Side-chain replacements in a minibinder against a Nocardia seriolae DUF4440 protein

The starting design is a 63-residue helical minibinder modelled against a DUF4440 domain-containing protein from Nocardia seriolae, or possibly one domain of it.

Target: MSTTDTTVARFLDRLADAWKTNDGTALAELFTTDGSIINPFGERADGRPAIAAMYTRYFEGMLAGTTTTCTLDTLRPVSDTTALLDAEQIITAFTGETALAVHLSALLHRDGDTWQFIDCRPYVPASRP

Starting design: LNIDLEKLTIAELDKMNVRYMRYMYGGAAVQPVDPMTPEEVELYRDAGEELHKLLREARAANQ

The predicted pose of the binder on its target:
Amino acid sequence: MSTTDTTVARFLDRLADAWKTNDGTALAELFTTDGSIINPFGERADGRPAIAAMYTRYFEGMLAGTTTTCTLDTLRPVSDTTALLDAEQIITAFTGETALAVHLSALLHRDGDTWQFIDCRPYVPASRP
Amino acid sequence: LNIDLEKLTIAELDKMNVRYMRYMYGGAAVQPVDPMTPEEVELYRDAGEELHKLLREARAANQ
Repeated sequence: MSTTDTTVARFLDRLADAWKTNDGTALAELFTTDGSIINPFGERADGRPAIAAMYTRYFEGMLAGTTTTCTLDTLRPVSDTTALLDAEQIITAFTGETALAVHLSALLHRDGDTWQFIDCRPYVPASRP
Repeated sequence: LNIDLEKLTIAELDKMNVRYMRYMYGGAAVQPVDPMTPEEVELYRDAGEELHKLLREARAANQ
């Protein structure tokens, strides 16, 4: 695992730690100030306040009590300070059962050894009939 | 089918929510989980807000 892969893996651990709090503000802090998310339902949030509000609504409903783990699949540098992330996210229910498997496609901003989401696009891969 | 959500344990409420999440997203991880019938889907849609409220209250009471 490269040094860059190690720092991105640490960022994904920060995502898991923030998720465990079920605090939408903690999730929004993983984004750049002008960052964005489009969730698997196609709902869009732009900027940290909107991102925090979206996560808060989901942690008050469907995602309440969940934890997550995220595993790096690939990281492709786009510039000296940006990279395209592909990662697998497992969302685990309060009782320990795996509830969802989600793919994260995201553009990341790098500052030294730290990373933030510029654009995060989680989705659930479609199942073939 | 008549389900009194207030009488369910945390584990039962959580399992219902997992089934609901998997139905809503359509691509849940492979697990042996009974699929919801269309009638159950409509019931959970009508009662989903109450389900989530009870689940939140149950989790808070265990902290």

Binder helix 1 lies across target loops bearing Phe41, Met62 and Phe94, while helix 2 meets the target from Glu60 to Gly65. All structures are computed, and each effect described reflects a model's rating of the interface rather than a measurement. Replacements are always in the binder and are made in the working design, the best so far.

Mutant 1. p.Gln31Asn shortens a loop residue that grazes target Glu97. The mutant ranks better and becomes the working design. Asn31 has no steady contact, but the binder's Ala29 backbone gains a hydrogen bond to target Ser127, while binder Arg59 loses one to target Ala64. Any benefit is probably indirect.

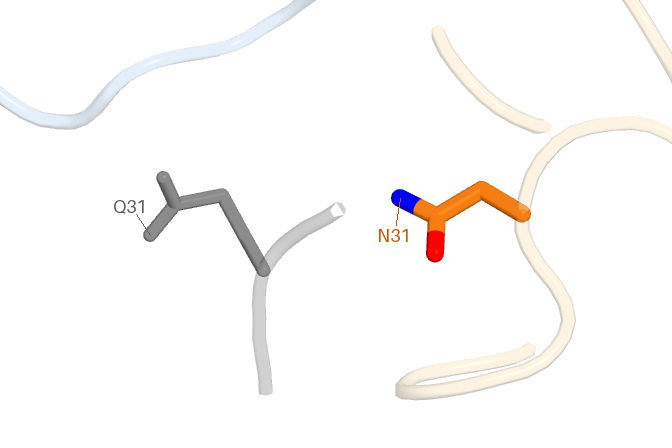
p.Gln31Asn, with the old binder laid onto the new pose and no target residue near enough to draw; close-ups show old side chains gray, new ones orange and target residues blue. These views use one predicted model apiece and draw its polar contacts as dashes; the text counts only contacts that most of the models share.

Mutant 2. p.Ile10Met/p.Arg22Asn alters two helix 1 residues. Ile10 rests on target Phe94; Arg22 forms a salt bridge with target Glu97 and hydrogen bonds to the Thr98 and Ala99 backbone. Predicted binding is weaker, with no reliable pose. Asparagine lacks arginine's charge and reach, although either replacement could be responsible.

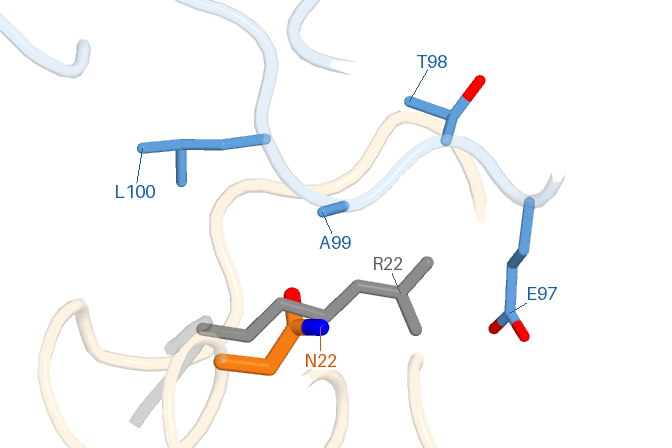
p.Arg22Asn with target Glu97, Thr98, Ala99 and Leu100.

Mutant 3. p.Glu6Lys/p.Ile10Lys places lysines at a loop position without steady contact and at the residue lying against target Phe94. It scores below the working design and cannot be placed confidently. A charge beside the aromatic ring may be unfavorable, but the two effects are not separated.

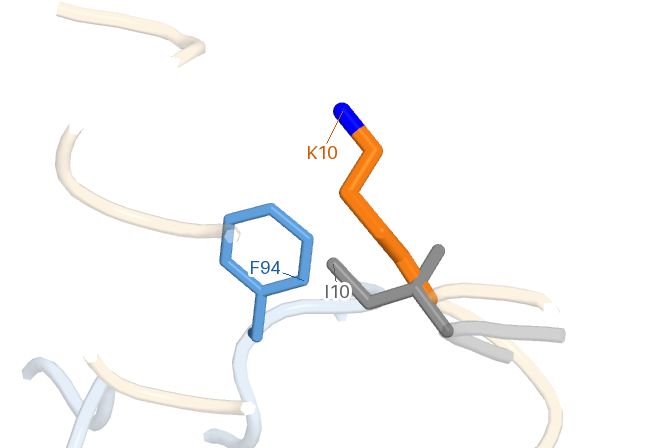
p.Ile10Lys with target Phe94.

Mutant 4. In p.Asp14Met/p.Val30Gly, the original Asp14 of helix 1 contacts target Ala93, Phe94 and Thr95, hydrogen bonding to the last two, and loop residue Val30 touches target Val124. The mutant ranks far better, and both replacements are carried forward. The pose shifts: Met14 packs against the same three residues plus target Gly65, and Gly30 has no steady contact. Binder Ala28 and Ala29 now reach target Phe41 and Val124, and binder Asn17 gains a hydrogen bond to the target's Gly61 backbone. Nonpolar packing at position 14 may outweigh the lost hydrogen bonds, though this pair alone cannot establish that.

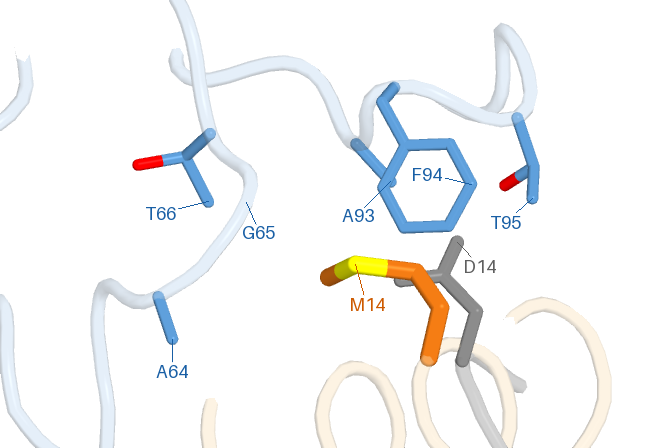
p.Asp14Met with target Ala64 to Thr66 and Ala93 to Thr95.

Mutant 5. p.Met14Glu/p.Tyr20Trp changes the methionine beside target Phe94 and a helix 1 tyrosine lying on target Met62. Predicted binding is much weaker, and no dependable pose emerges. Burying a carboxylate is a plausible cause, with the larger ring a possible contributor.

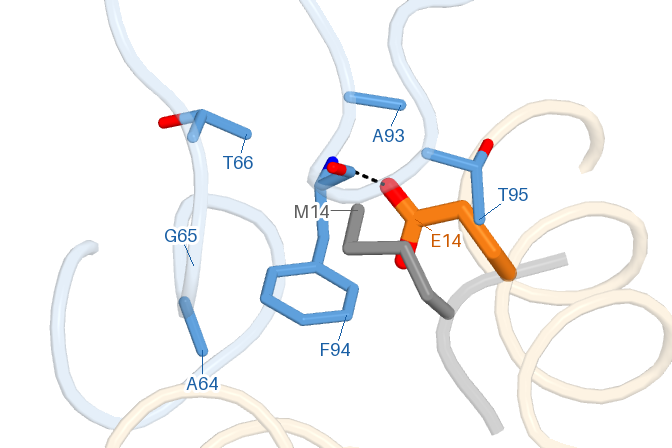
p.Met14Glu with target Ala64 to Thr66 and Ala93 to Thr95.

Mutant 6. p.Met14Asp restores the original residue where methionine contacts target Gly65 and Ala93 to Thr95, leaving binder Gly30 in place. It ranks far worse. Aspartate recovers its hydrogen bonds but misses Gly65, and binder Leu51 leaves target Ala64 and Phe94. This reversion isolates the value of Met14 and suggests that the site prefers nonpolar bulk to a hydrogen-bonding acid.

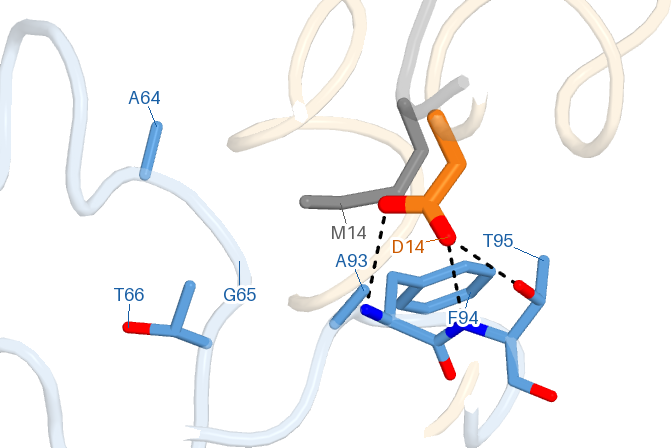
p.Met14Asp with target Ala64 to Thr66 and Ala93 to Thr95.

Mutant 7. p.Glu49Pro replaces a helix 2 residue that only brushes target Glu60 and Gly61. The replacement is predicted to diminish binding sharply. Pro49 has no steady contact, and the pose shifts toward target Pro125 and Ser127, costing binder Met14 and Asn17 their contacts with target Gly65 and Gly61. Proline lacks a backbone amide hydrogen and probably distorts the helix.

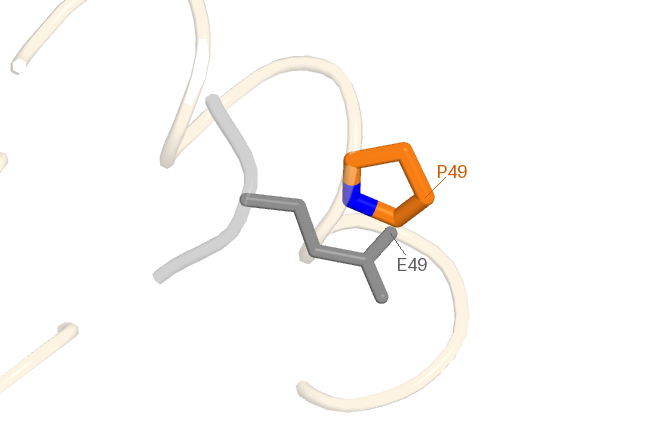
p.Glu49Pro, with the old binder laid onto the new pose and no target residue near enough to draw.

Mutant 8. p.Met24Leu exchanges a helix 1 residue seated against target Phe41 and Met62. The mutant ranks worse. Leucine keeps both partners, but binder Arg22 loses its salt bridge and binder Asn31 its contact with target Ser127. The branched side chain may seat the helix slightly differently.

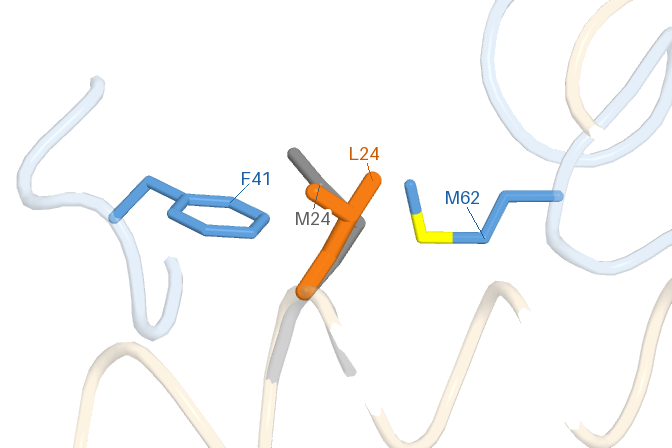
p.Met24Leu with target Phe41 and Met62.

Mutant 9. p.Gly27Arg/p.Asn31Arg introduces arginines at a helix 1 glycine without steady contact and at the loop asparagine that by now touches target Ser127. Predicted binding is stronger, and the working design takes both. Arg31 hydrogen bonds to the target's Pro125 backbone, while Arg27 finds no steady partner. The new bond may help, as may a firmer helix once glycine is gone; neither is tested alone.

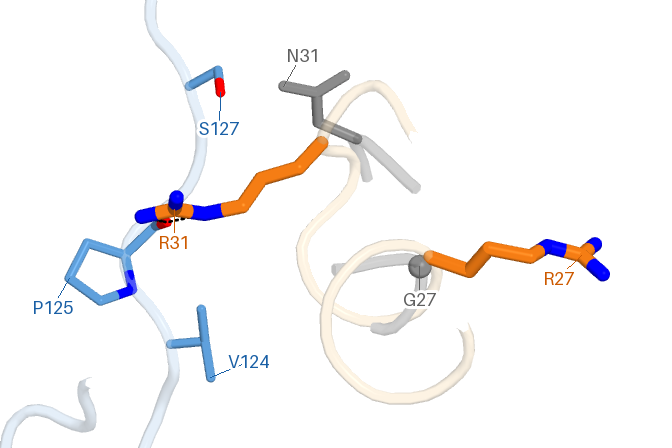
p.Asn31Arg and p.Gly27Arg with target Val124, Pro125 and Ser127.

Mutant 10. p.Arg22Leu substitutes a hydrocarbon side chain for the arginine that engages target Glu97, Thr98 and Ala99. It scores far below the working design. The binder adopts a different pose, with Leu22 on target Phe41. Arginine's polar bonds, which leucine cannot make, appear to fix the orientation of helix 1.

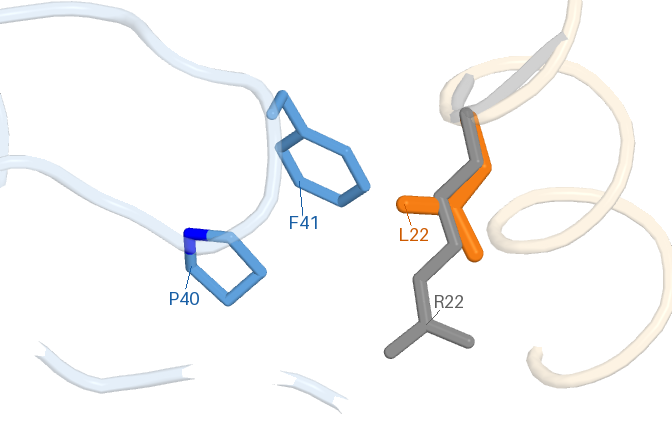
p.Arg22Leu with target Pro40 and Phe41, the old binder laid onto the new pose.

Mutant 11. p.Asn17Asp alters the helix 1 amide that lies on target Met62 and hydrogen bonds to the Gly61 and Met62 backbone. Predicted binding is far weaker, and the placement becomes uncertain. Aspartate is similar in size but has no side-chain donor, so it probably sets a negative charge against backbone carbonyls.

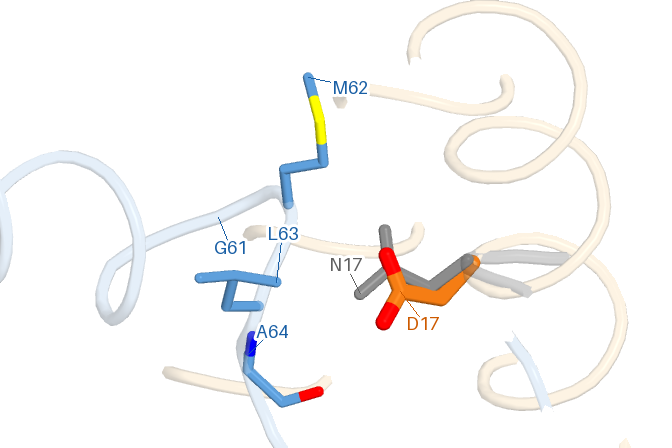
p.Asn17Asp with target Gly61 to Ala64, the mutant laid onto the earlier design's pose.

Mutant 12. p.Val18Ser/p.Leu51Tyr changes Val18 of helix 1, against target Ala99, and Leu51 of helix 2, against target Ala64. The pair ranks much worse and yields no trustworthy pose. Serine may leave a gap, or tyrosine may crowd its site.

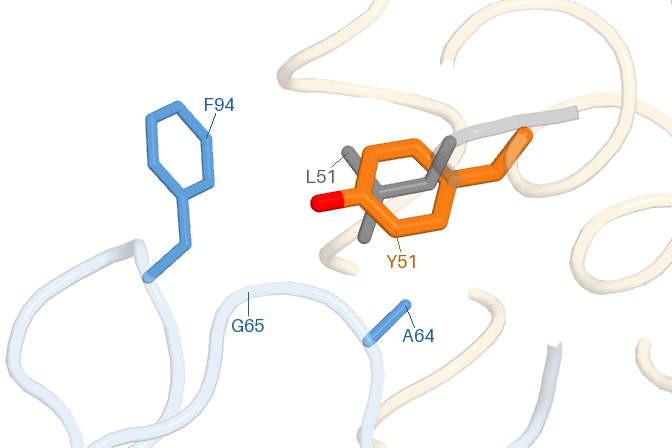
p.Leu51Tyr with target Ala64, Gly65 and Phe94.

Mutant 13. p.His52Met replaces a helix 2 histidine that contacts target Glu60 and hydrogen bonds to the target's Phe59 backbone. It is predicted to diminish binding greatly. Methionine touches target Glu60 and Ala64, and binder Leu51 regains target Phe94, but this packing apparently cannot make up for the missing hydrogen bond.

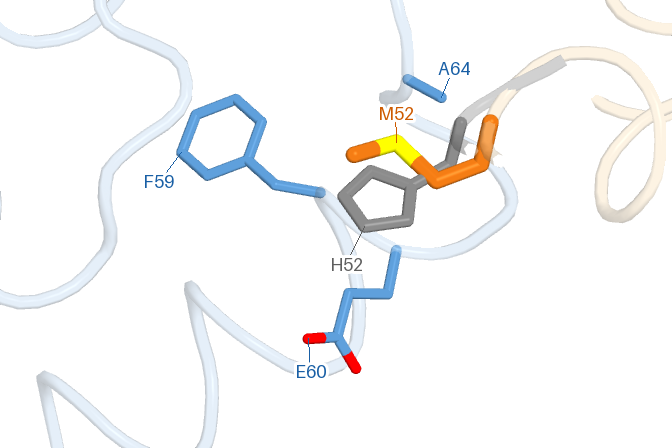
p.His52Met with target Phe59, Glu60 and Ala64.

Mutant 14. p.Arg22Lys/p.Leu55Gly modifies the arginine bonded to target Glu97, Thr98 and Ala99, together with a helix 2 leucine that skims target Gly65. The mutant scores well below the working design. Lysine keeps the salt bridge and touches Ala99 but makes neither backbone hydrogen bond. Gly55 has no steady contact, and binder Leu51 leaves target Ala64. The lost bonds, a loosened helix 2, or both could account for this.

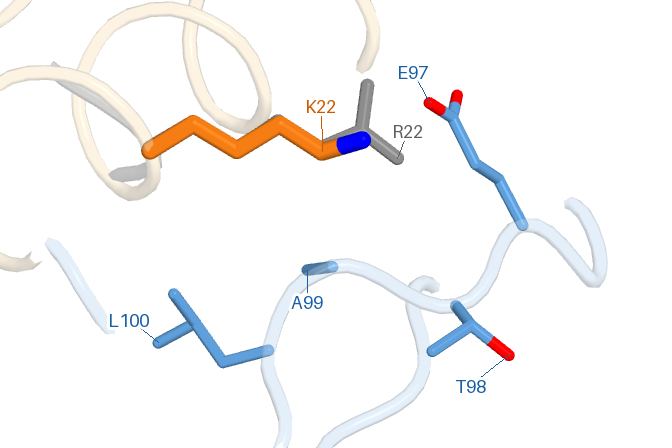
p.Arg22Lys with target Glu97, Thr98, Ala99 and Leu100.

Mutant 15. p.Val18Lys/p.Gly48Met lengthens the valine on target Ala99 and a helix 2 glycine lightly touching target Glu60, Gly61 and Ala64. It ranks far worse, without a credible pose. Both sites may be short of room, and lysine also brings charge to a nonpolar contact.

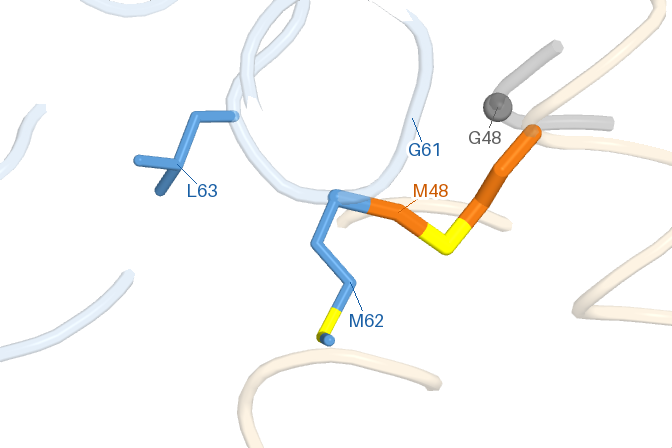
p.Gly48Met with target Gly61, Met62 and Leu63.

Mutant 16. p.Ala11Met/p.Tyr20Trp enlarges a helix 1 alanine at the edge of target Phe94 and Thr95, and the tyrosine on target Met62. Predicted binding is weaker. Met11 packs against both neighbors and Trp20 stays on Met62, so the contacts do not explain the decline. That Trp20 permits a pose here points toward Glu14 as the larger problem in mutant 5.

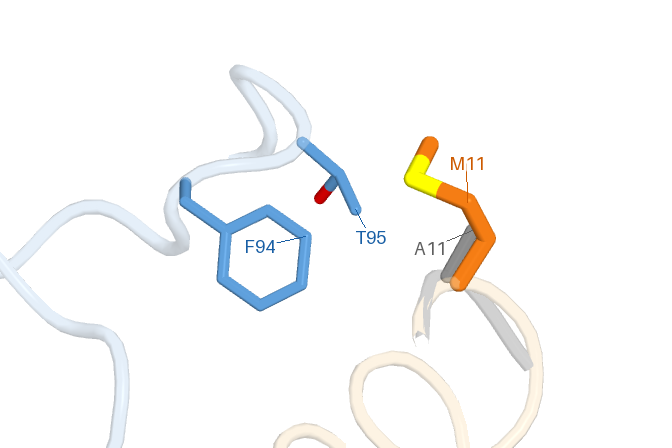
p.Ala11Met with target Phe94 and Thr95.

Mutant 17. p.Glu49Val returns to the helix 2 glutamate bordering target Glu60 and Gly61. It ranks about level with the working design and is not adopted. Valine makes the same marginal contacts. The acid seems dispensable, which supports a backbone explanation for mutant 7.

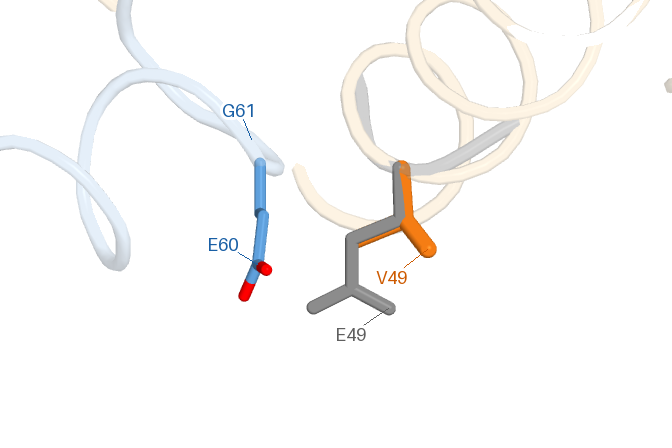
p.Glu49Val with target Glu60 and Gly61.

Mutant 18. p.Met14Leu/p.Met24Leu replaces the methionines contacting target Gly65 and Ala93 to Thr95, and target Phe41 and Met62, respectively. It scores below the working design. Leu14 loses Thr95, while Leu24 retains its partners. Because p.Met24Leu alone already ranks worse, the effect of Leu14 remains unclear.

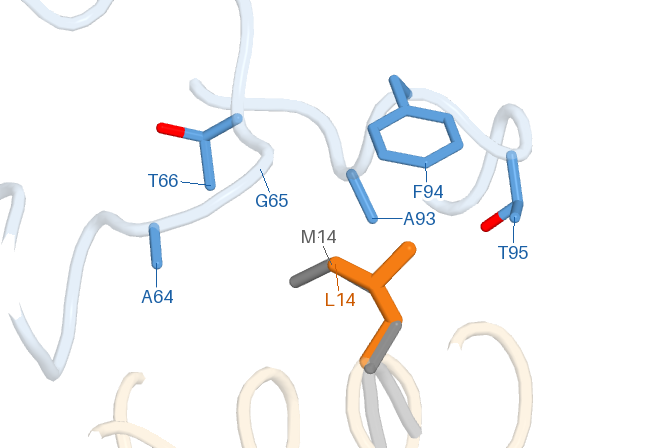
p.Met14Leu with target Ala64 to Thr66 and Ala93 to Thr95.

The best design overall is mutant 9, which differs from the start by p.Asp14Met/p.Gly27Arg/p.Val30Gly/p.Gln31Arg. It ranks far better than the starting design, and its interface is predicted with confidence.

Final design: LNIDLEKLTIAELMKMNVRYMRYMYGRAAGRPVDPMTPEEVELYRDAGEELHKLLREARAANQ

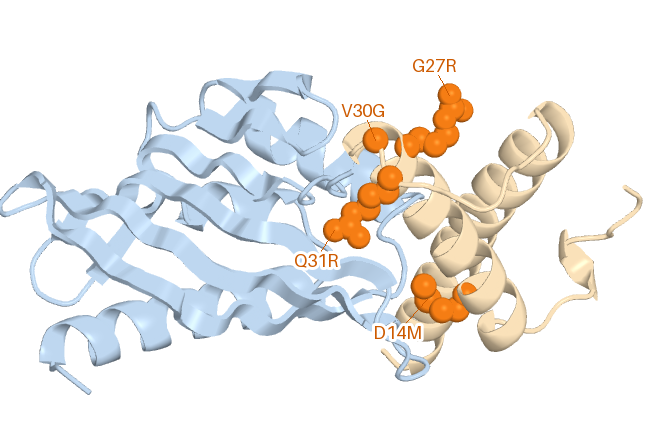
The whole final complex, with the target pale blue, the binder pale orange and side chains that differ from the start as orange spheres.

The predictions favor a nonpolar helix 1 face held by specific polar bonds. Binder position 14 wants a long hydrophobic side chain, such as methionine, between target Gly65 and Phe94. Binder Met21, Met24 and Tyr25 cover the target surface around Phe41, Met62 and Leu100, with methionine preferred to leucine at 24, although positions 21 and 25 are untested. Binder Ile10, Val18, Tyr20 and Leu51 add packing and are varied only in pairs.

The favored polar residues are a neutral amide at binder position 17 for the target's Gly61 and Met62 backbone, arginine at 22 for target Glu97 and the adjoining backbone, and histidine at 52 for the target's Phe59 backbone. Binder Arg31 may add a useful bond to target Pro125. The models argue against acids at binder positions 14 and 17, purely nonpolar side chains at 22 and 52, and proline within helix 2.